The starting design is a 91-residue helical minibinder directed at a viral DUF559 domain-containing protein. All structures and binding effects described here are computed predictions, and none has been measured.

Target sequence: MAAKLSNVGQALQLLGFSYVTEHKFHPVRHWRFDYALPQLGIAIEYEGLYSKKSRHTSIKGFREDCRKYNEAALLGWVVIRVTNDMLKSGEVLDYLKKIQNVE

Starting binder: MSLREYGKRILAALRDIEQTGQGAAELLKLLAELGIEHDIDFSKEEPDDLLRKLGVDPEKDLSPTVRRIFARWFKRGDAATEIYKYYHPDQ

A model of the two together, with the target as the first chain:
């Protein structure tokens, strides 16, 4: 039975992952991951409820997000992005179970 | 900063990663500073050999889990160095 999830942390706890929140990953920039599994080099970013295409500052913010994720990749992080729909449907658990099977 | 002081700070960052999950950014920063200040080429260096240069005995001072964590982030030392240089040109 899939537990009713209100956040990604509950999904991580349900599957027994060790994780941290608001994790600083960059040696210079002050970027943070919403959730991180540093022993595995895996991060989970929670996307907001509303479409970013309607935000007036989205172009500059989008470019900074691209830089954030590009440099995260160079530093060896695998970043999984999770929307509210993926959380409510339990799809986030499917991704996390696949990580658990691969280690 | 001296190699021995880098060893102390790396141990602290590794403890943080193991105990709290924080510390990866500090570890990567220390690796980058080593790459710049002490001319370490992480593609030619072995993790255990660097630790010994820093005054850290990987078999006595680190658990197998912590050795694995260090080896994981050590592989990113050159990338961390290049990123750090990008943000600190001529400094």
């Amino acid at each position: 039975m899939a537990a009713k999830l209100s956040n990604v942390g509950q999904a991580l706890q349900l599957l027994g992952f060790s994780y941290v929140t608001e994790h600083k990953f960059h040696p210079v920039r002050h970027w943070r991951f919403d959730y991180a599994l540093p022993q595995l080099g895996i991060a989970i970013e929670y996307e907001g409820l509303y479409s970013k295409k309607s935000r007036h500052t989205s172009i500059k913010g989008f470019r900074e997000d691209c830089r954030k994720y590009n440099e995260a990749a160079l530093l060896g992080w695998v970043v999984i992005r999770v929307t509210n729909d993926m959380l409510k449907s339990g799809e986030v658990l499917d991704y996390l179970k696949k990580i658990q099977n691969v280690e | 900063m001296s190699l021995r002081e880098y060893g102390k700070r790396i141990l602290a960052a590794l403890r943080d990663i193991e105990q709290t999950g924080q510390g990866a950014a500090e570890l990567l920063k220390l690796l980058a500073e080593l790459g710049i200040e002490h001319d370490i080429d992480f593609s030619k260096e072995e993790p255990d050999d660097l630790l010994r240069k820093l005054g850290v005995d990987p078999e006595k001072d680190l658990s197998p889990t912590v050795r694995r964590i260090f080896a994981r982030w050590f592989k990113r030392g050159d990338a961390a160095t290049e990123i750090y240089k990008y943000y600190h040109p001529d400094q």

The binder lies across a site made largely of loops. Its Gly21 and Gln22 hydrogen-bond to target His23 and Thr21, while helix 2 covers target Lys24 to Pro27 and Leu75. Helix 4 runs from target Pro38 to Gly41, past Leu75 to Trp77, and ends with binder Tyr87 against target His26, Val28, Arg29 and Glu71.

## Round 1

Our model estimates that Ile83Tyr sharply diminishes binding. Binder Ile83 rests against target Leu75, and the variant cannot be placed reliably. The larger ring may not fit there.

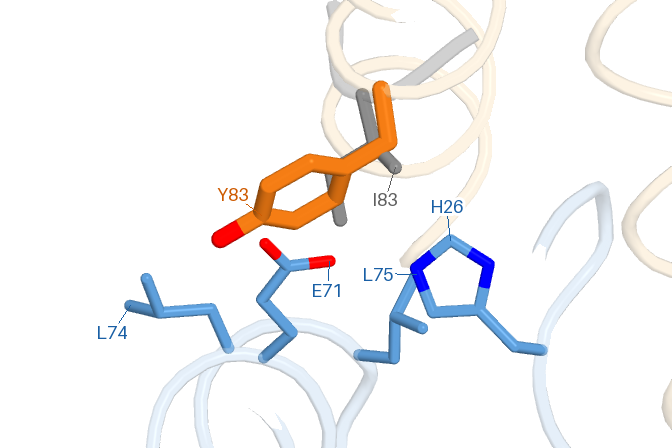
Ile83Tyr near target His26, Glu71, Leu74 and Leu75, with the old side chain gray, the new one orange and target residues blue. Only one of the repeated predictions is pictured each time, with dashes for its possible hydrogen bonds; the discussion ignores those that don't recur across predictions.

## Round 2

Arg72His with Tyr87Trp is predicted to bind less well than the current lead, still the starting design. Histidine loses the arginine's hydrogen bonds to the backbone of target Leu40 and Gly76. Tryptophan keeps the tyrosine's neighbours but loses its hydrogen bond to target Arg29. Either loss could contribute.

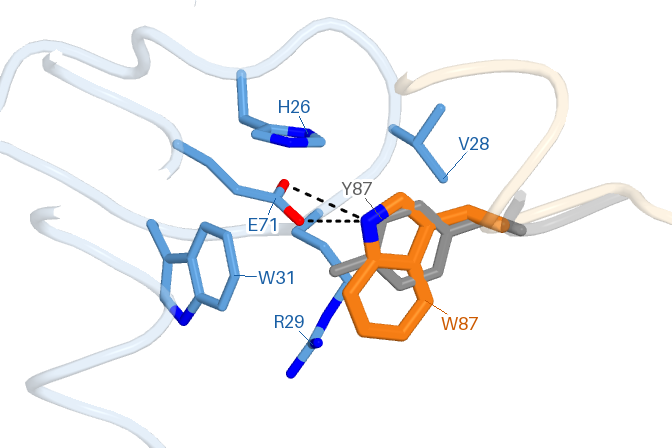
Tyr87Trp among target His26, Val28, Arg29 and Glu71.

## Round 3

Once Arg72Met and Ala79Glu are introduced, the predicted interaction strengthens. Methionine trades the arginine's hydrogen bonds for close contact along target Gln39, Leu40 and Gly41, and glutamate lies against target Leu74, which alanine only grazed. Better surface coverage plausibly explains the joint gain. Both are carried forward.

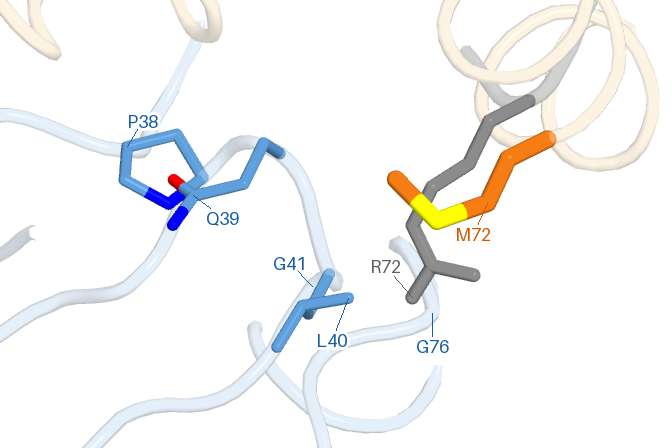
Arg72Met beside target Gln39, Leu40 and Gly41.

## Round 4

The Ala24Ser and Trp73Tyr variant is expected to bind far less tightly than the current lead. Binder Ala24 skims target His23, Pro38 and Trp77, while binder Trp73 covers target Pro38, Gly41 and Trp77 and hydrogen-bonds to the Pro38 backbone. No dependable complex emerges, leaving the cause unclear.

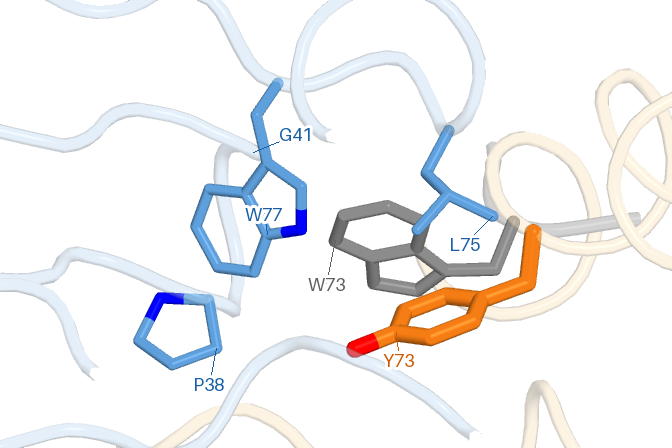
Trp73Tyr, overlaid on the earlier pose, near target Pro38, Gly41 and Trp77.

## Round 5

After Glu18Lys, the modelled binder holds the target about as tightly as the current lead does. Glutamate has no persistent contact and lysine merely brushes target Gln39, so the charge here seems unimportant. The substitution is not kept.

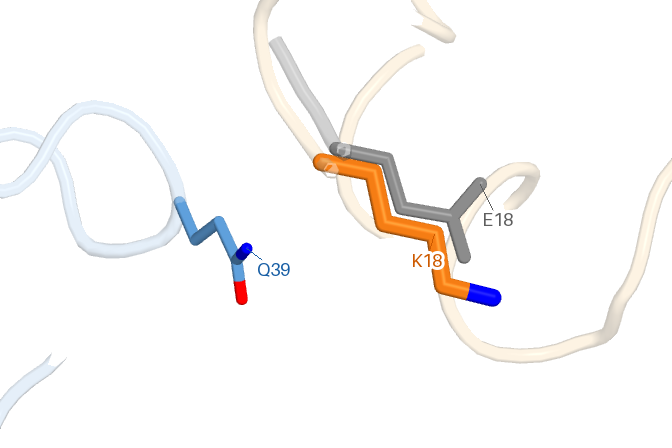
Glu18Lys near target Gln39.

## Round 6

What Gly21Phe and Gln22Leu produce is much weaker predicted binding. In the lead, the binder's Gly21 backbone hydrogen-bonds to target His23, with Gln22 loosely alongside. The variant has no credible placement; two hydrophobic side chains may crowd this loop or alter its shape.

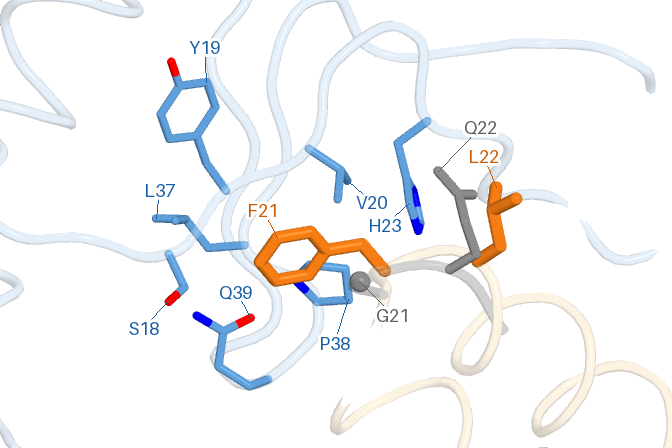
Gly21Phe and Gln22Leu, overlaid on the earlier pose, near target Val20, His23 and Pro38.

## Round 7

Our model estimates that Gln22Asn with Asp49Glu leaves binding essentially unchanged. Asparagine only grazes target His23, much as glutamine did, and binder position 49 makes no steady contact with either side chain. Neither is kept.

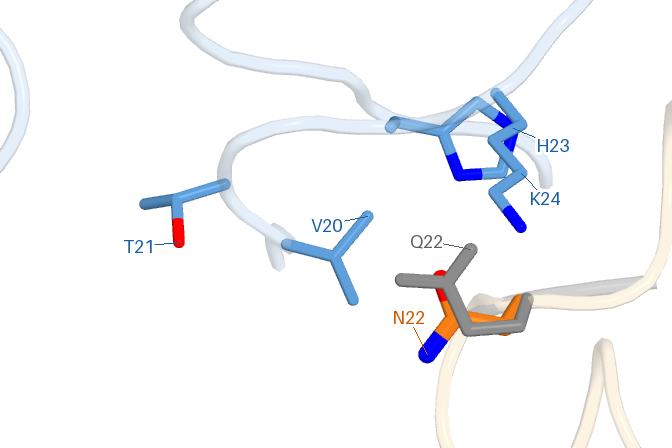
Gln22Asn near target Thr21, His23 and Lys24.

## Round 8

Ile69Val with Met72Val is predicted to be far worse than the current lead. Both original side chains meet target Gln39, and methionine also covers target Leu40 and Gly41. The variant's position is uncertain, perhaps because valines are too short to reach this loop.

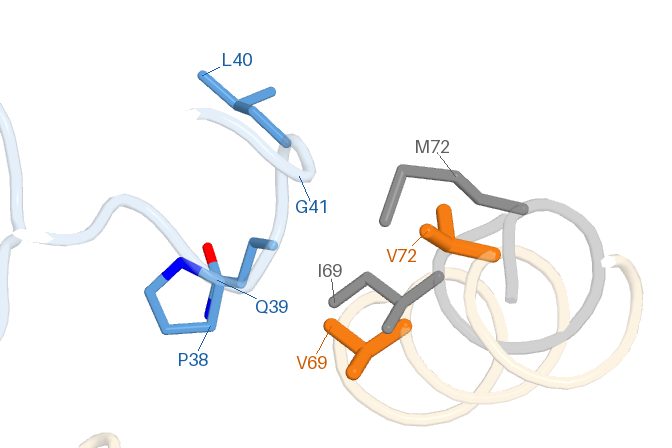
Ile69Val and Met72Val near target Pro38 to Gly41.

## Round 9

Once Met72Ala is introduced, the predicted interaction weakens greatly. Alanine loses the contacts with target Gln39, Leu40 and Gly41. Binder Trp73 also loses its hydrogen bond to target Pro38, and binder Glu79 leaves target Leu74. This single substitution suggests that a long side chain here helps seat helix 4.

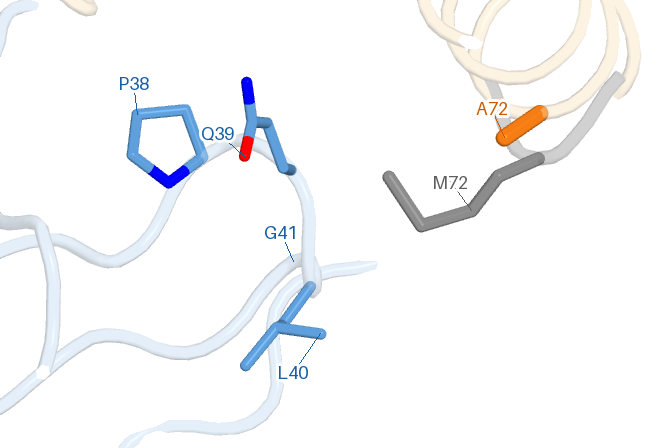
Met72Ala facing target Gln39, Leu40 and Gly41.

## Round 10

The Met72Leu and Tyr87Met variant is expected to bind much less tightly than the current lead, and it finds no reliable orientation. Leucine shortens the side chain facing target Leu40, while methionine cannot reproduce the tyrosine's hydrogen bonds to target Arg29 and Glu71. This round cannot separate the two effects.

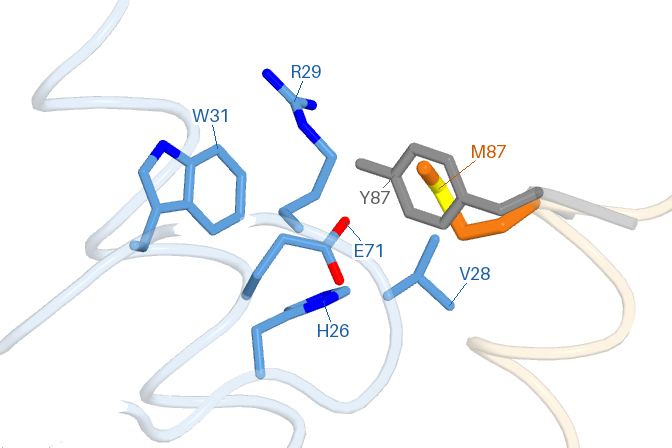
Tyr87Met near target His26, Val28, Arg29 and Glu71.

## Round 11

After Gln22Asp, the modelled binder holds the target more tightly than the current lead does. Aspartate settles against target His23, which glutamine only skimmed. Binder Ile17 and Thr20 gain contacts with target Gln39 and Ser18, respectively, and binder Glu18 gains a backbone hydrogen bond to target Gln39. Since the similarly sized asparagine brought no gain in round 7, the negative charge probably matters. Asp22 is carried forward.

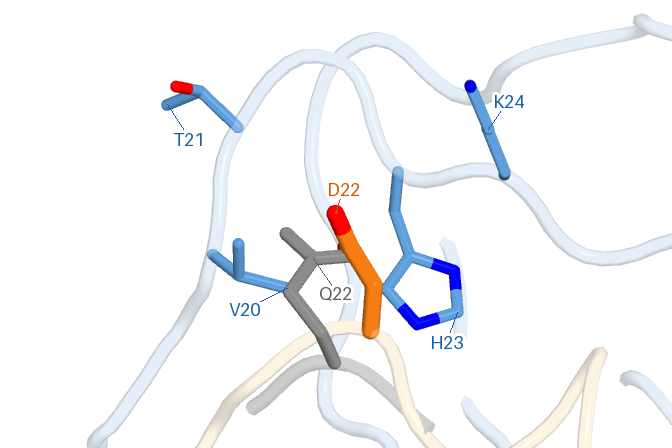
Gln22Asp beside target His23 and Lys24.

## Round 12

What Asp22Ser and Tyr87Lys produce is far weaker predicted binding. Serine retains only a glancing contact with target His23. Lysine still meets target Val28, but loses both of the tyrosine's hydrogen bonds and brings a positive charge close to target Arg29, probably adding repulsion.

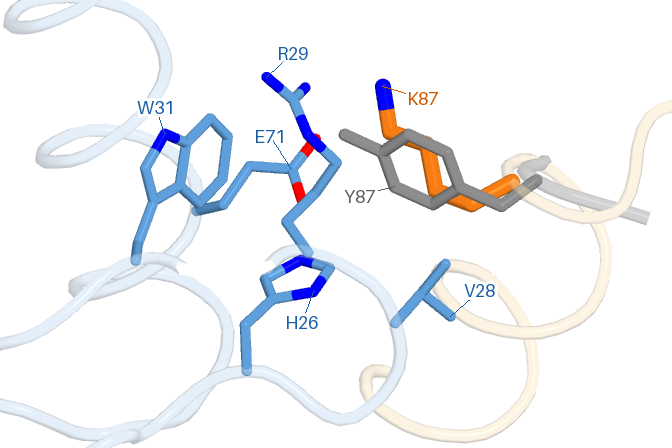
Tyr87Lys near target Val28, Arg29 and Glu71.

## Round 13

Our model estimates that Ala25Met with Ala80Ile greatly diminishes binding. The two binder alanines sit against target Phe25 and near target Leu75, respectively. No trustworthy complex results, possibly because one or both sites lack room for a larger side chain.

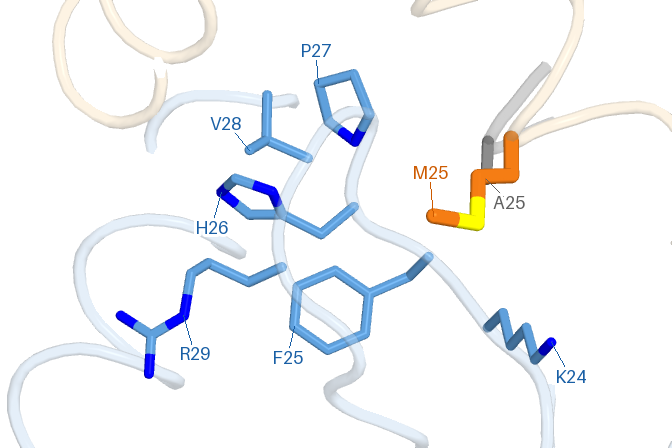
Ala25Met, overlaid on the earlier pose, near target Lys24 to Pro27.

## Round 14

Ala25Ser with Tyr87Asp is predicted to be much worse than the current lead, with no settled binding position. Serine adds a polar group beside target Phe25, and aspartate replaces an aromatic ring with a negative charge near target Glu71. Either could be unfavorable.

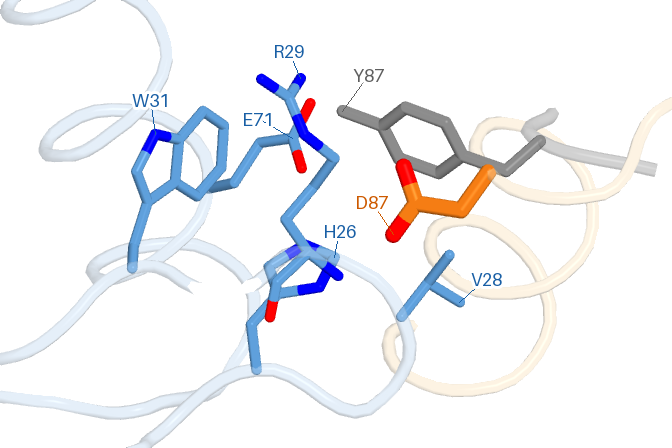
Tyr87Asp, overlaid on the earlier pose, near target His26, Arg29 and Glu71.

## Round 15

Once Arg76Lys and Tyr84Trp are introduced, the predicted interaction weakens. Lysine still lies along target Leu75 and Gly76 but lacks the arginine's hydrogen bond to the backbone of target Leu74. Tryptophan, like tyrosine, meets only target Val28. Binder Leu28 and Ile83 also lose contact with target Pro27 and Leu74, respectively, suggesting a looser fit.

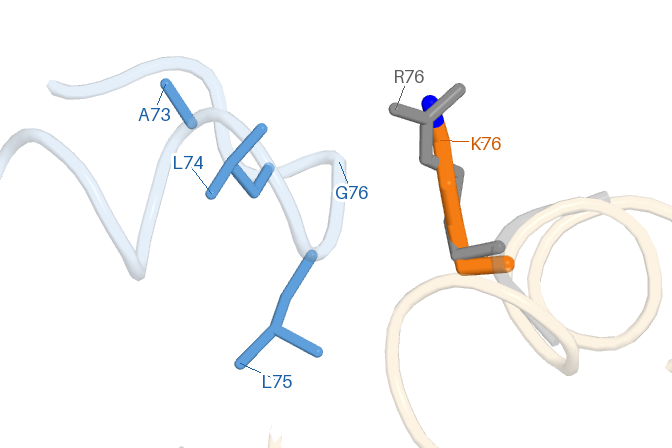
Arg76Lys beside target Leu74, Leu75 and Gly76.

## Round 16

The Ala24Ser and Trp73Tyr variant is expected to bind more tightly than the current lead. Serine hydrogen-bonds to target His23 and fits against it and target Trp77, both of which alanine only brushed. Tyrosine keeps the hydrogen bond to the target Pro38 backbone, though it gives up contact with target Gly41 and Trp77. Binder Asp22 now hydrogen-bonds to target His23 too.

The same pair fared very poorly in round 4, and the only difference is Asp22, which may position the loop so that serine can engage. Both substitutions are carried forward.

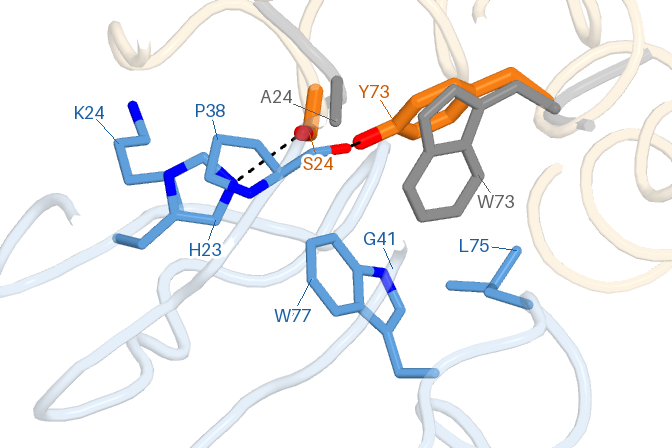
Ala24Ser and Trp73Tyr near target His23, Pro38 and Trp77.

## Round 17

After Met72Leu, the modelled binder holds the target about as tightly as the current lead does. Leucine keeps contact with target Leu40, which apparently suffices without Gln39 and Gly41. This points toward Tyr87Met as the problem in round 10, although the background has since changed. Methionine stays.

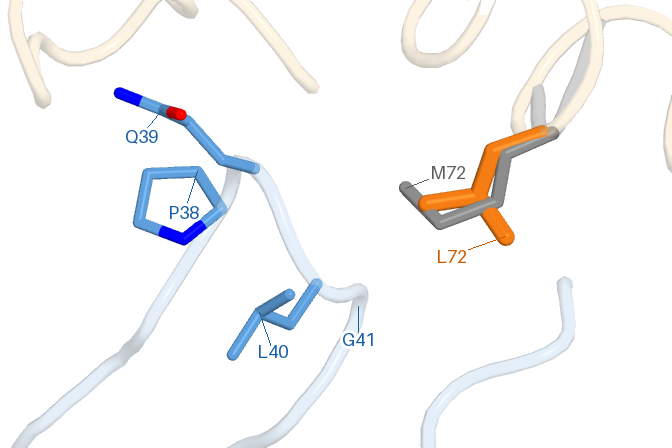
Met72Leu beside target Gln39, Leu40 and Gly41.

## Round 18

What Arg76Leu and Tyr87Ser produce is much weaker predicted binding, and the complex is poorly defined. Leucine shortens the side chain lying along target Leu75 and Gly76, and serine is probably too small to span target His26, Val28, Arg29 and Glu71 as tyrosine does.

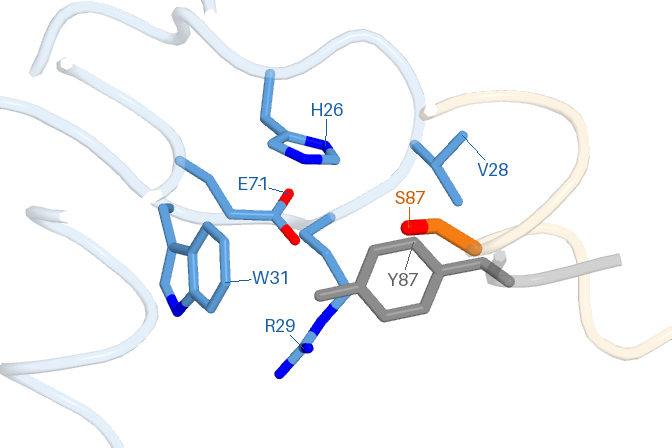
Tyr87Ser near target His26, Val28, Arg29 and Glu71.

## Round 19

Our model estimates that Ile17Leu with Arg76Glu sharply diminishes binding. The first reshapes a side chain touching target Pro38 and Gln39; the second reverses the charge beside target Leu75 and Gly76. With no reliable placement for the variant, the contacts cannot show which is responsible.

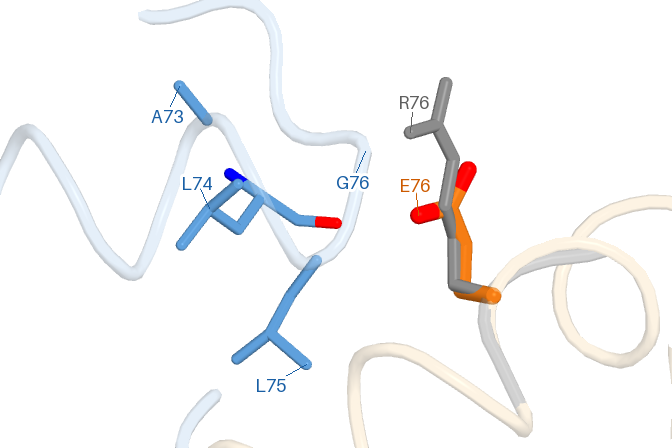
Arg76Glu, overlaid on the earlier pose, near target Leu74, Leu75 and Gly76.

## The final design

The best design is that of round 16, carrying Gln22Asp, Ala24Ser, Arg72Met, Trp73Tyr and Ala79Glu. Its interface is confidently modelled, and it is predicted to bind far better than the start.

Final binder: MSLREYGKRILAALRDIEQTGDGSAELLKLLAELGIEHDIDFSKEEPDDLLRKLGVDPEKDLSPTVRRIFAMYFKRGDEATEIYKYYHPDQ

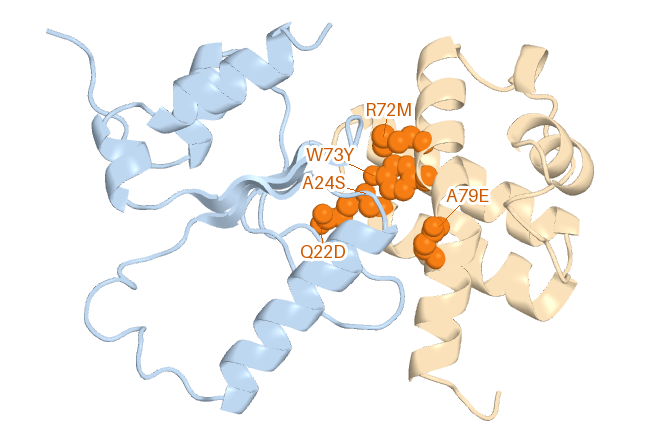
The final complex, with the target pale blue, the binder pale orange and side chains that differ from the start as orange spheres.

## What the target wants

The predictions favor small polar side chains around target His23: binder Asp22, with Ser24 and Tyr73 helping as a pair only when that aspartate is present. Against target Leu40, they favor methionine or leucine at binder position 72 and strongly disfavor alanine. Binder Glu79 and Ile83 cover target Leu74 and Leu75, where tyrosine at 83 is poorly tolerated.

Binder Tyr87 appears to anchor the far end, combining an aromatic ring with hydrogen bonds to target Arg29 and Glu71, and binder Arg76 suits the stretch at target Leu75 and Gly76. Every variant replacing either fared worse, though always alongside a second substitution. With the same caveat, the predictions argue against bulk at binder positions 21, 25 and 80, and against a positive charge facing target Arg29.